# Design review: a minibinder against a Bacteroides faecis fimbrillin family protein

Target, a fimbrillin family protein (possibly one domain of it): MKGAANPDLLIAPTVTVAKGEPVRLDFRHVMHRLVVNLSGNALTADELSQATVRLSESLYCCAVVDFTDATAFTDNSAIYGDNPPTRTGATTTFILVPQDIRPYSEKITITAGGQELTYTFPATLPGNEGTPDTPRRLQSGRTLTLNLAIKTANRSAAASAKPSTRATTTDDAALTLECMGITVSGW

Starting minibinder, 64 residues: GMNVRLRVKLIYRDDGGEVRVKDVDVEVDLHDRDPAAIPVPEDDLEDTTVVKLSAVATRRLEDS

Co-folded model of the target and the binder:
Amino acid sequence: MKGAANPDLLIAPTVTVAKGEPVRLDFRHVMHRLVVNLSGNALTADELSQATVRLSESLYCCAVVDFTDATAFTDNSAIYGDNPPTRTGATTTFILVPQDIRPYSEKITITAGGQELTYTFPATLPGNEGTPDTPRRLQSGRTLTLNLAIKTANRSAAASAKPSTRATTTDDAALTLECMGITVSGW
Amino acid sequence: GMNVRLRVKLIYRDDGGEVRVKDVDVEVDLHDRDPAAIPVPEDDLEDTTVVKLSAVATRRLEDS
Repeated sequence: MKGAANPDLLIAPTVTVAKGEPVRLDFRHVMHRLVVNLSGNALTADELSQATVRLSESLYCCAVVDFTDATAFTDNSAIYGDNPPTRTGATTTFILVPQDIRPYSEKITITAGGQELTYTFPATLPGNEGTPDTPRRLQSGRTLTLNLAIKTANRSAAASAKPSTRATTTDDAALTLECMGITVSGW
Repeated sequence: GMNVRLRVKLIYRDDGGEVRVKDVDVEVDLHDRDPAAIPVPEDDLEDTTVVKLSAVATRRLEDS
């Protein structure tokens, strides 16, 4: 048993209502959506769909909501934790509290083909070009799509070629991870 | 397609200072550039009070 995915919360700014007036609510997605797509021909489609994607346990998982401004943010009681995903095929989706990716939370771990692969968020995430103080912000109301390809490493350029797997050796082909693109969009 | 079904919690304080939560289901078009008017039954609100109304929603899952 594992925890449920974080909710896709929508908040409307607080309104004043009087008798006889229509209630008008401008709902906004306040969380961040991270979509990780795995691809590549080093694995079968079935193997790709069985691969797992895990976020750092040092990402924040608790938020304060401001109903007046319809925003979500972390506060002084920032609580780190697990952010369980939802999965469809080779796509893993996380709903996250808006936050800045930090060095201690910058890694994504993929387990595929009996191997563990690591992706590190880049120093600048798309959508943050105009905010140099927060270059790695997972923005409220935005979707970040990360396309990662799993490929065969045919050269010893993989510095840690020593096997990290203990028991289950299926084929000795080492795998590598390549980012094919990062995009940001509205939710 | 264009519409999203939401489970909405309407949150306000009544005249006695009590927090009230009312659940409503609505269908909204989030792709529309204009804010959608949400039909909320007026009998769920106090007749004599102008209230500040907050709302939080999650998407309804299609269960069957």

The site lay along two target strand edges. Binder strand 4 paired with the backbone from target Leu10 to Val17, and binder strand 3 paired at target Val23. Hydrophobic binder side chains met target Leu10, Val23, Leu25, Phe27 and Phe67, while a binder loop reached target Lys19.

All structures and effects on binding described here were computed by a structure prediction model, and none was measured. Each variant was built on the current lead, initially the starting design.

## Variant 1

D34L replaced a strand 3 aspartate with no stable target contact. V51T and A57L changed strand 4, where Val51 paired with target Val17, and Ala57 paired with target Leu10 and touched Phe27.

The result was a large predicted loss. The model could not place the binder reliably, so no contacts explained it. A polar threonine or a bulky leucine may have disturbed the pairing strand.

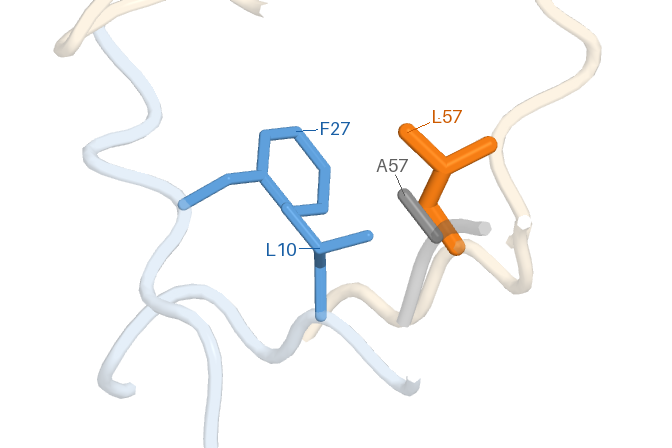
A57L beside target Leu10 and Phe27, with the old side chain gray, the new one orange and target residues blue. Only one of the repeated predictions is pictured each time, with dashes for its possible hydrogen bonds; the text follows the consensus of the predictions, so the two can differ.

## Variant 2

V50T, L53V and V56I all fell on strand 4. Val50 had touched target Ala18, Leu53 target Val15 and Val17, and Val56 target Leu9, Ile11 and Phe67.

The set was predicted to be harmless but no better, and was not kept. Thr50 now met target Val17, Val53 met target Val23, and Ile56 lost target Phe67. The backbone bond to target Val15 survived, probably because these β-branched residues suit a strand.

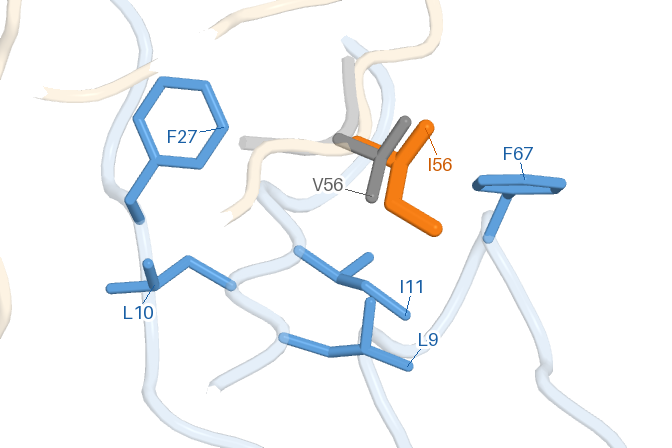
V56I among target Leu9, Ile11 and Phe67.

## Variant 3

L6I altered a residue resting on target Phe27. In the binder loop, E42D shortened a glutamate that grazed target Gly20, and D47G removed an aspartate salt-bridged to target Lys19.

This variant was far inferior by the score, and its binding position was uncertain. Losing the charge pair while making the loop more flexible was one possible cause.

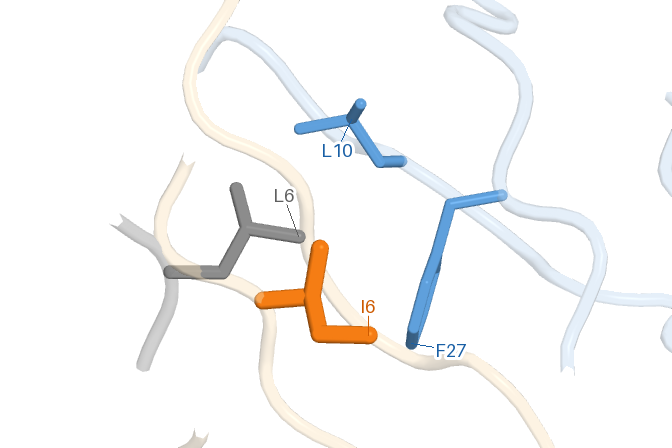
L6I near target Leu10 and Phe27, with the variant overlaid on the earlier design's pose.

## Variant 4

L30Q, E42K and S54Y came together. Leu30 had leaned on target Leu10, Glu42 had brushed target Gly20, and Ser54 had hydrogen-bonded to target Thr14.

They were predicted to be very harmful. Lys42 reached target Gly20 and Tyr54 lay against target Thr14 and Phe67, but Gln30 held no lasting contact. Binder Leu6 also left target Phe27, and binder Ile38 lost its backbone bond to target Val23. The new contacts apparently could not repay the lost hydrophobic cover and pairing.

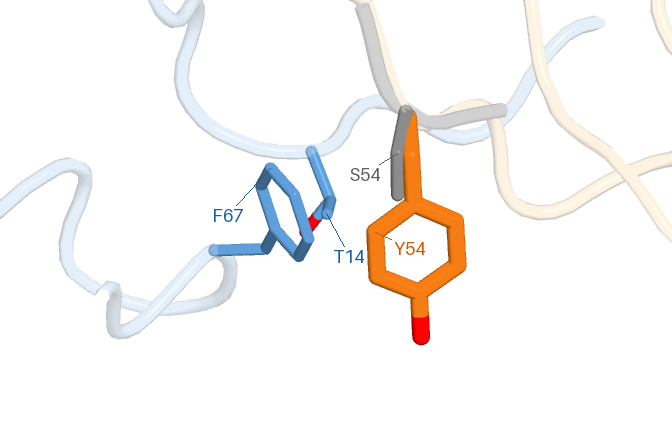
S54Y next to target Thr14 and Phe67.

## Variant 5

L6I returned with P35S and I38F. Leu6 had contacted target Phe27 and Pro35 target Asp26, while Ile38 paired with target Val23 and touched Leu25 and Phe27.

A predicted gain made this the current lead, carrying all three forward. Ile6 stayed on target Phe27, Ser35 hydrogen-bonded to target Asp26, and Phe38 covered target Val23 and Leu25. Binder Asp34 gained a backbone bond to target Phe27, and binder Leu30 moved from target Leu10 onto that ring. Removing proline may have let strand 3 pair further, although the aromatic side chain could also have contributed.

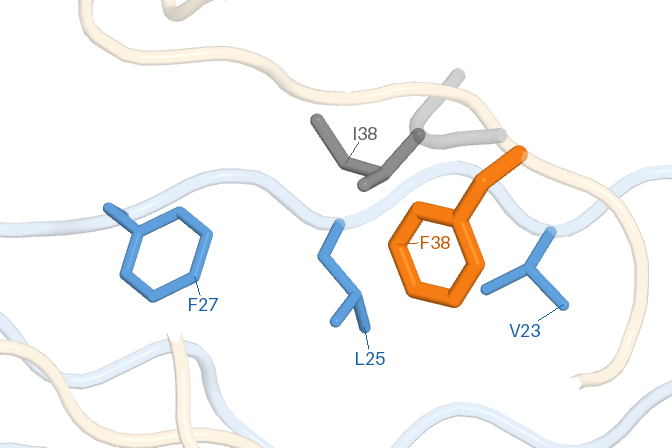
I38F with target Val23, Leu25 and Phe27.

## Variant 6

A36R, V51F and L53F enlarged residues whose backbones paired with target Leu25, Val17 and Val15, respectively. Leu53 had also touched target Val23.

By the score, the variant fell far below the current lead. No dependable complex emerged, so crowding along the paired strands was only a plausible explanation.

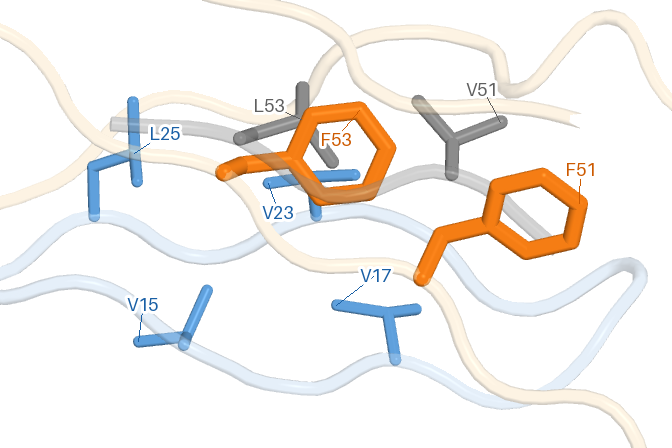
L53F and V51F near target Val15, Val17, Val23 and Leu25.

## Variant 7

I6K put a charge where isoleucine met target Phe27. D47K reversed the charge of a residue backbone-bonded to target Lys19 and Gly20, and A57G trimmed the alanine paired with target Leu10.

The predicted loss was large, and the model settled on no clear arrangement. Each substitution was suspect: lysine suits hydrophobic packing poorly, like charges repel, and glycine tends to destabilize strands.

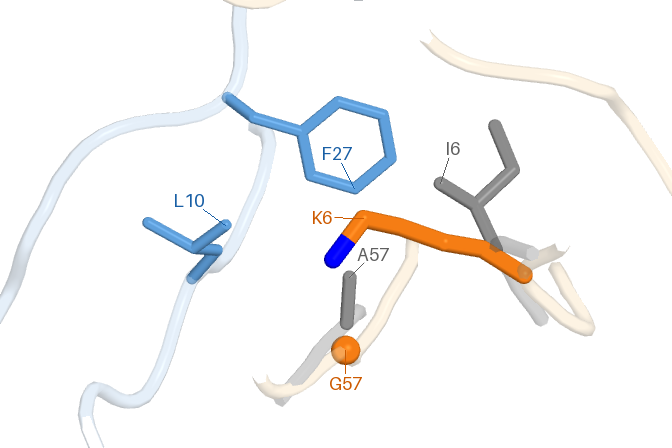
A57G and I6K beside target Leu10 and Phe27.

## Variant 8

S35Q lengthened the residue hydrogen-bonded to target Asp26, and E42D shortened one skimming target Lys19. L61F replaced a leucine lying on target Thr86, Thr93 and Ile95.

The combination was predicted to be harmful. Gln35 kept the hydrogen bond and Asp42 stayed peripheral, but Phe61 retained only target Ile95, and binder Ser64 lost its bond to target Thr88. The ring probably fitted this patch less well.

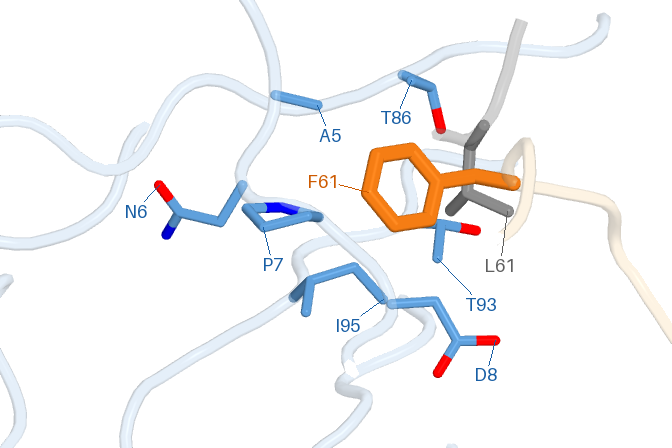
L61F near target Thr86, Thr93 and Ile95.

## Variant 9

D34L and T49D changed residues backbone-bonded to target Phe27 and Lys19, respectively. L61P again replaced the leucine on target Thr86, Thr93 and Ile95.

Superior by the score, this became the current lead with all three retained. Both backbone bonds persisted, Leu34 lay against target Phe27 and His29, and Pro61 met target Ala5, Thr86 and Ile95. Target Asp8 gained a salt bridge from binder Arg59 and a hydrogen bond from binder Ser64, although the bonds to target Asp26 and Thr88 disappeared. Leucine may have extended the hydrophobic cover, proline steadied the tail, and aspartate complemented target Lys19; their shares could not be separated.

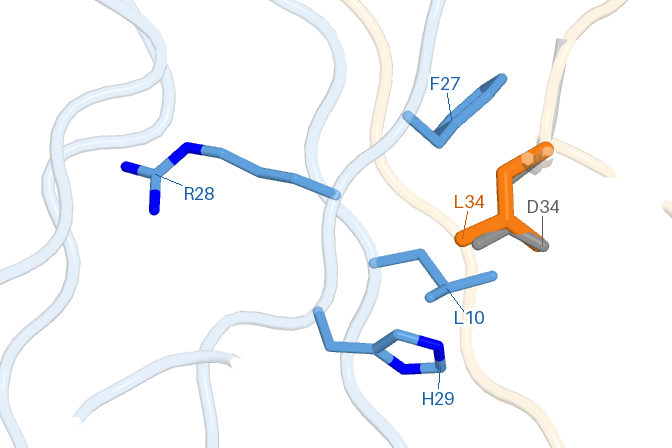
D34L alongside target Phe27, Arg28 and His29.

## Variant 10

V51T, K52L and T58A altered strand 4. Val51 had paired with target Val17, Lys52 had rested on target Thr16, and Thr58 on target Pro7 and Leu9.

A large predicted loss followed. Leu52 now paired with target Val15 and binder Val50 with target Val17, suggesting that the strand had slipped by one residue. Thr51 and Ala58 made only glancing contact, and binder Ile6 and Leu30 came off target Phe27.

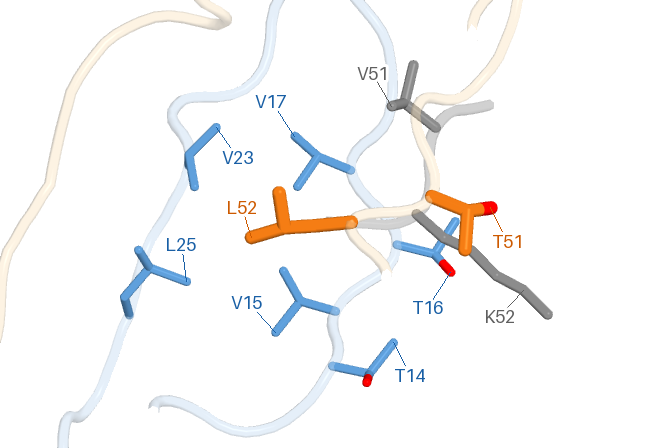
K52L and V51T along target Thr14 to Val17.

## Variant 11

K52L was next combined with L53V and A57L. Lys52 had touched target Thr16, while Leu53 and Ala57 paired with target Val15 and Leu10.

These substitutions were predicted to be strongly harmful. The strand kept its register, and Leu57 pressed on target Leu10 and Phe27. However, binder Val40 left target Lys19 and Val23, and binder Asp47 lost its backbone bond to target Lys19. Bulk at position 57 may have shifted the binder enough to loosen that loop.

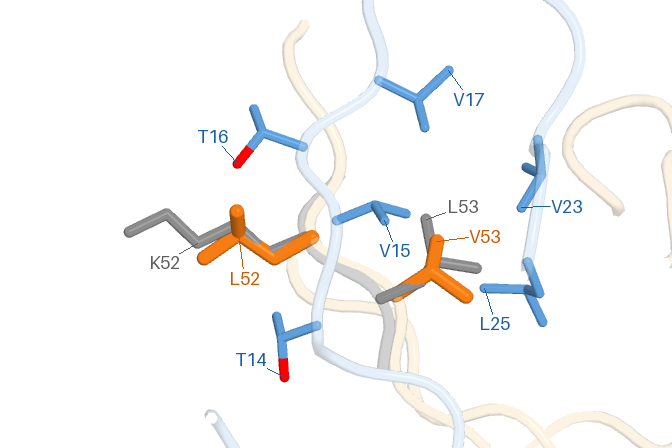
L53V and K52L near target Val15, Thr16 and Val23.

## Variant 12

V51T, K52L and L53V changed consecutive residues that had faced target Val17, Thr16 and Val15.

The variant was inferior by the score. Thr51 hydrogen-bonded to target Thr16, Leu52 paired with target Val15, and Val53 moved to target Thr14. This repeated the slip of variant 10. Since variant 11 stayed in register, threonine at 51 beside leucine at 52 probably encouraged it by inverting the strand's hydrophobic and polar alternation.

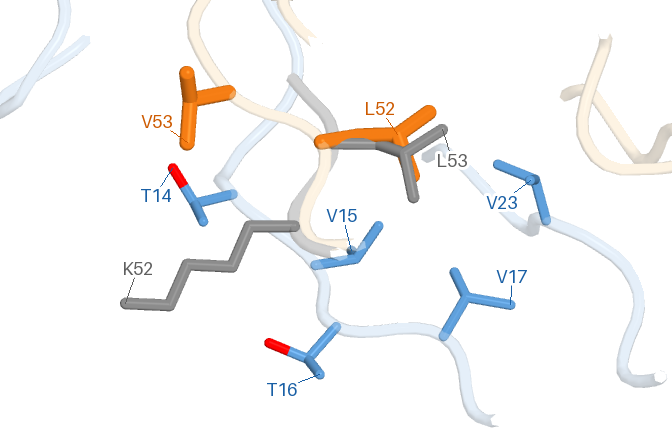
K52L and L53V with target Thr14 to Val17 and Val23.

## Variant 13

P39Y replaced a loop proline that scarcely reached target Val23. K52L and A57L again changed the residues at target Thr16 and Leu10.

The model predicted a large loss. Tyr39 spread over target Gly20, Glu21 and Pro22, and Leu57 met target Leu10 and Phe27, but Leu52 hardly engaged. Binder Val40 and Asp47 lost the same contacts as in variant 11, suggesting a cost from the shared leucines.

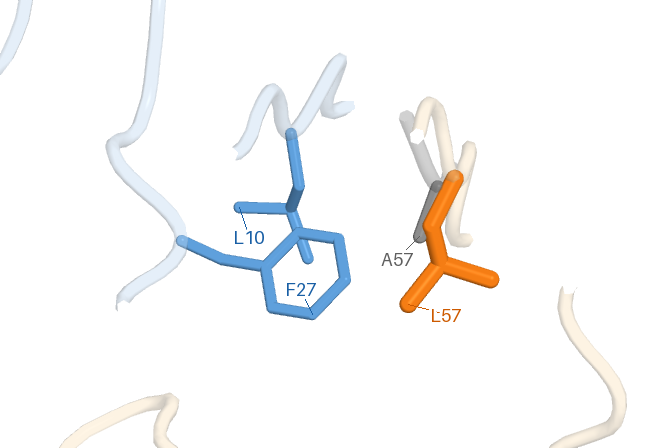
A57L with target Leu10 and Phe27.

## Variant 14

V56I, A57V and T58Y enlarged neighbouring residues. Val56 had contacted target Phe67, Ala57 had paired with target Leu10, and Thr58 had touched target Pro7 and Leu9.

The outcome was a predicted loss. Ile56 added target Leu9 and Ile11, Val57 reached target Phe27, and Tyr58 kept its predecessor's partners. These richer contacts did not explain the result.

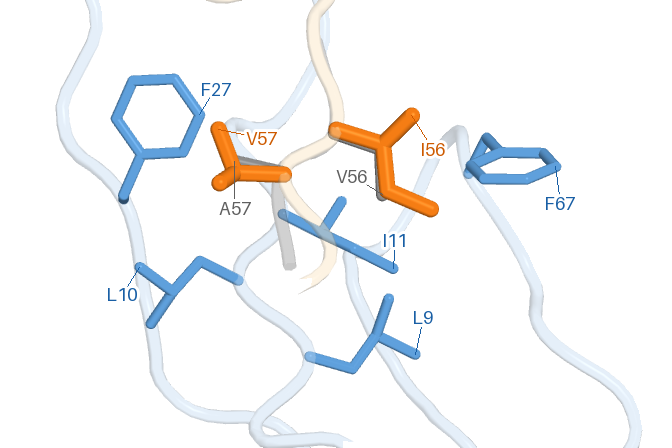
V56I and A57V among target Leu9, Leu10, Ile11, Phe27 and Phe67.

## Variant 15

A37V changed a residue at the fringe of target Val23 and Arg24, and D43E one at the fringe of target Lys19. A57L replaced the alanine paired with target Leu10.

This design was far inferior by the score. Val37 met target Arg24 and Leu57 met target Leu10 and Phe27, while binder Thr58 lost target Pro7. Every variant containing A57L had suffered a large predicted loss, suggesting limited room there, though it was never tested alone.

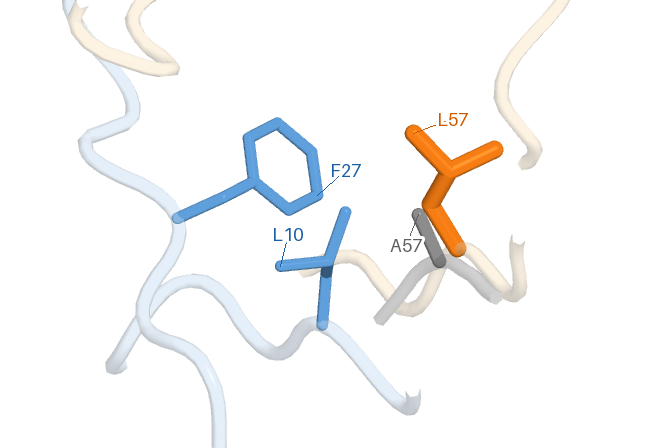
A57L facing target Leu10 and Phe27.

## Variant 16

L45Y replaced a leucine on target Lys19, and R59K an arginine salt-bridged and backbone-paired to target Asp8. S64W replaced the terminal serine, which had engaged target Asp8, Arg33 and Trp187.

Together they were predicted to be very harmful. Tyr45 and Lys59 made only faint contact, Trp64 found no steady partner, and binder Ile6 and Leu30 left target Phe27. Keeping the positive charge was insufficient here; the tail may have needed arginine's geometry, serine's small size, or both.

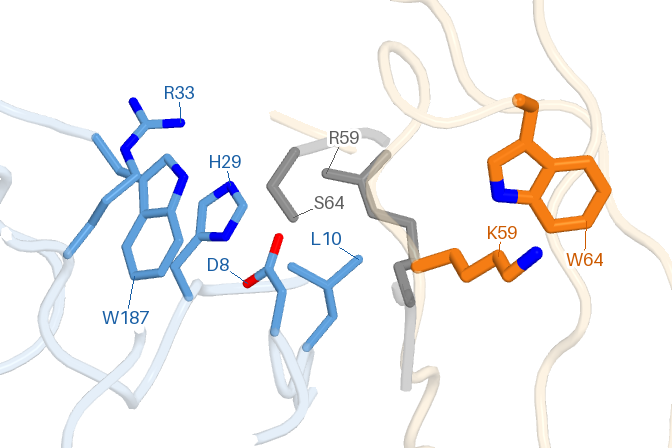
R59K and S64W near target Asp8, Leu10, Arg33 and Trp187.

## Variant 17

D47E lengthened the residue backbone-bonded to target Lys19 and Gly20. L53Y and S54T changed residues resting on target Val23 and Thr14, respectively.

The substitutions brought a large predicted loss. Tyr53 touched target Val17 and Val23, and Thr54 hydrogen-bonded to target Thr14, but Glu47 disengaged, and binder Ile6 and Leu30 lost target Phe27. The loop may have depended on the shorter aspartate, or the ring at 53 may have displaced the binder.

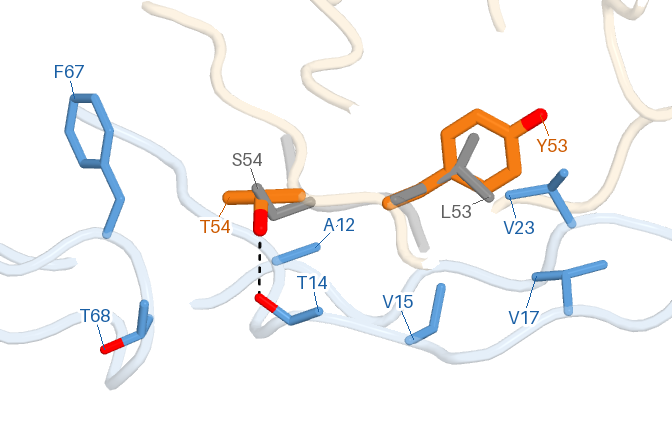
L53Y and S54T near target Thr14, Val17, Val23 and Phe67.

## Final design

The best design was variant 9, which carried L6I, D34L, P35S, I38F, T49D and L61P. It was far superior to the start by the score, and its interface was predicted with confidence.

Final sequence: GMNVRIRVKLIYRDDGGEVRVKDVDVEVDLHDRLSAAFPVPEDDLEDTDVVKLSAVATRRPEDS

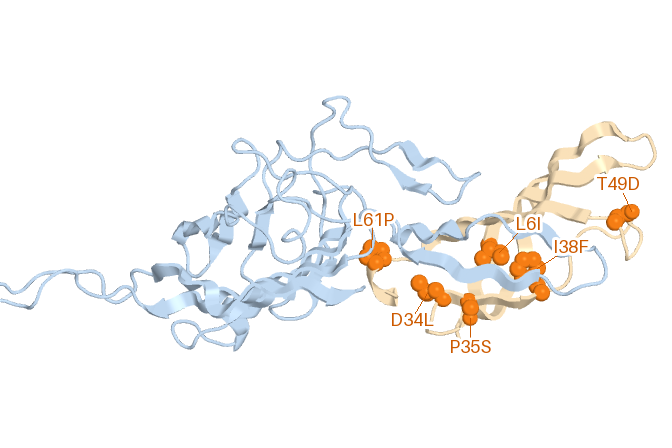
The final complex, with the target pale blue, the binder pale orange and side chains that differ from the start as orange spheres.

## What this target wants

The predictions favored backbone pairing along both target edges. Binder Leu34, Ala36 and Phe38 paired with target Phe27, Leu25 and Val23. Binder Val51, Leu53, Ala55, Ala57 and Arg59 paired with target Val17, Val15, Ala12, Leu10 and Asp8.

Side-chain preferences were inferred from grouped substitutions. The favored binder had aliphatic residues at 6, 30 and 34 around target Phe27, and phenylalanine at 38 over target Val23 and Leu25. Its strand 4 kept aliphatic residues at 51 and 53, a polar one at 52 and alanine at 57. Its loop held aspartates at 47 and 49 near target Lys19, and its tail set Arg59 and Ser64 against target Asp8, with proline at 61.

The predictions disfavored variants with leucine, valine or glycine at binder position 57, aromatics at 51 or 53, polar residues at 6 or 30, threonine at 51 with leucine at 52, or any tested replacement of Asp47. Extra side-chain contact was a poor guide to predicted binding when it came at the expense of strand register, the loop at target Lys19 or the cover over target Phe27.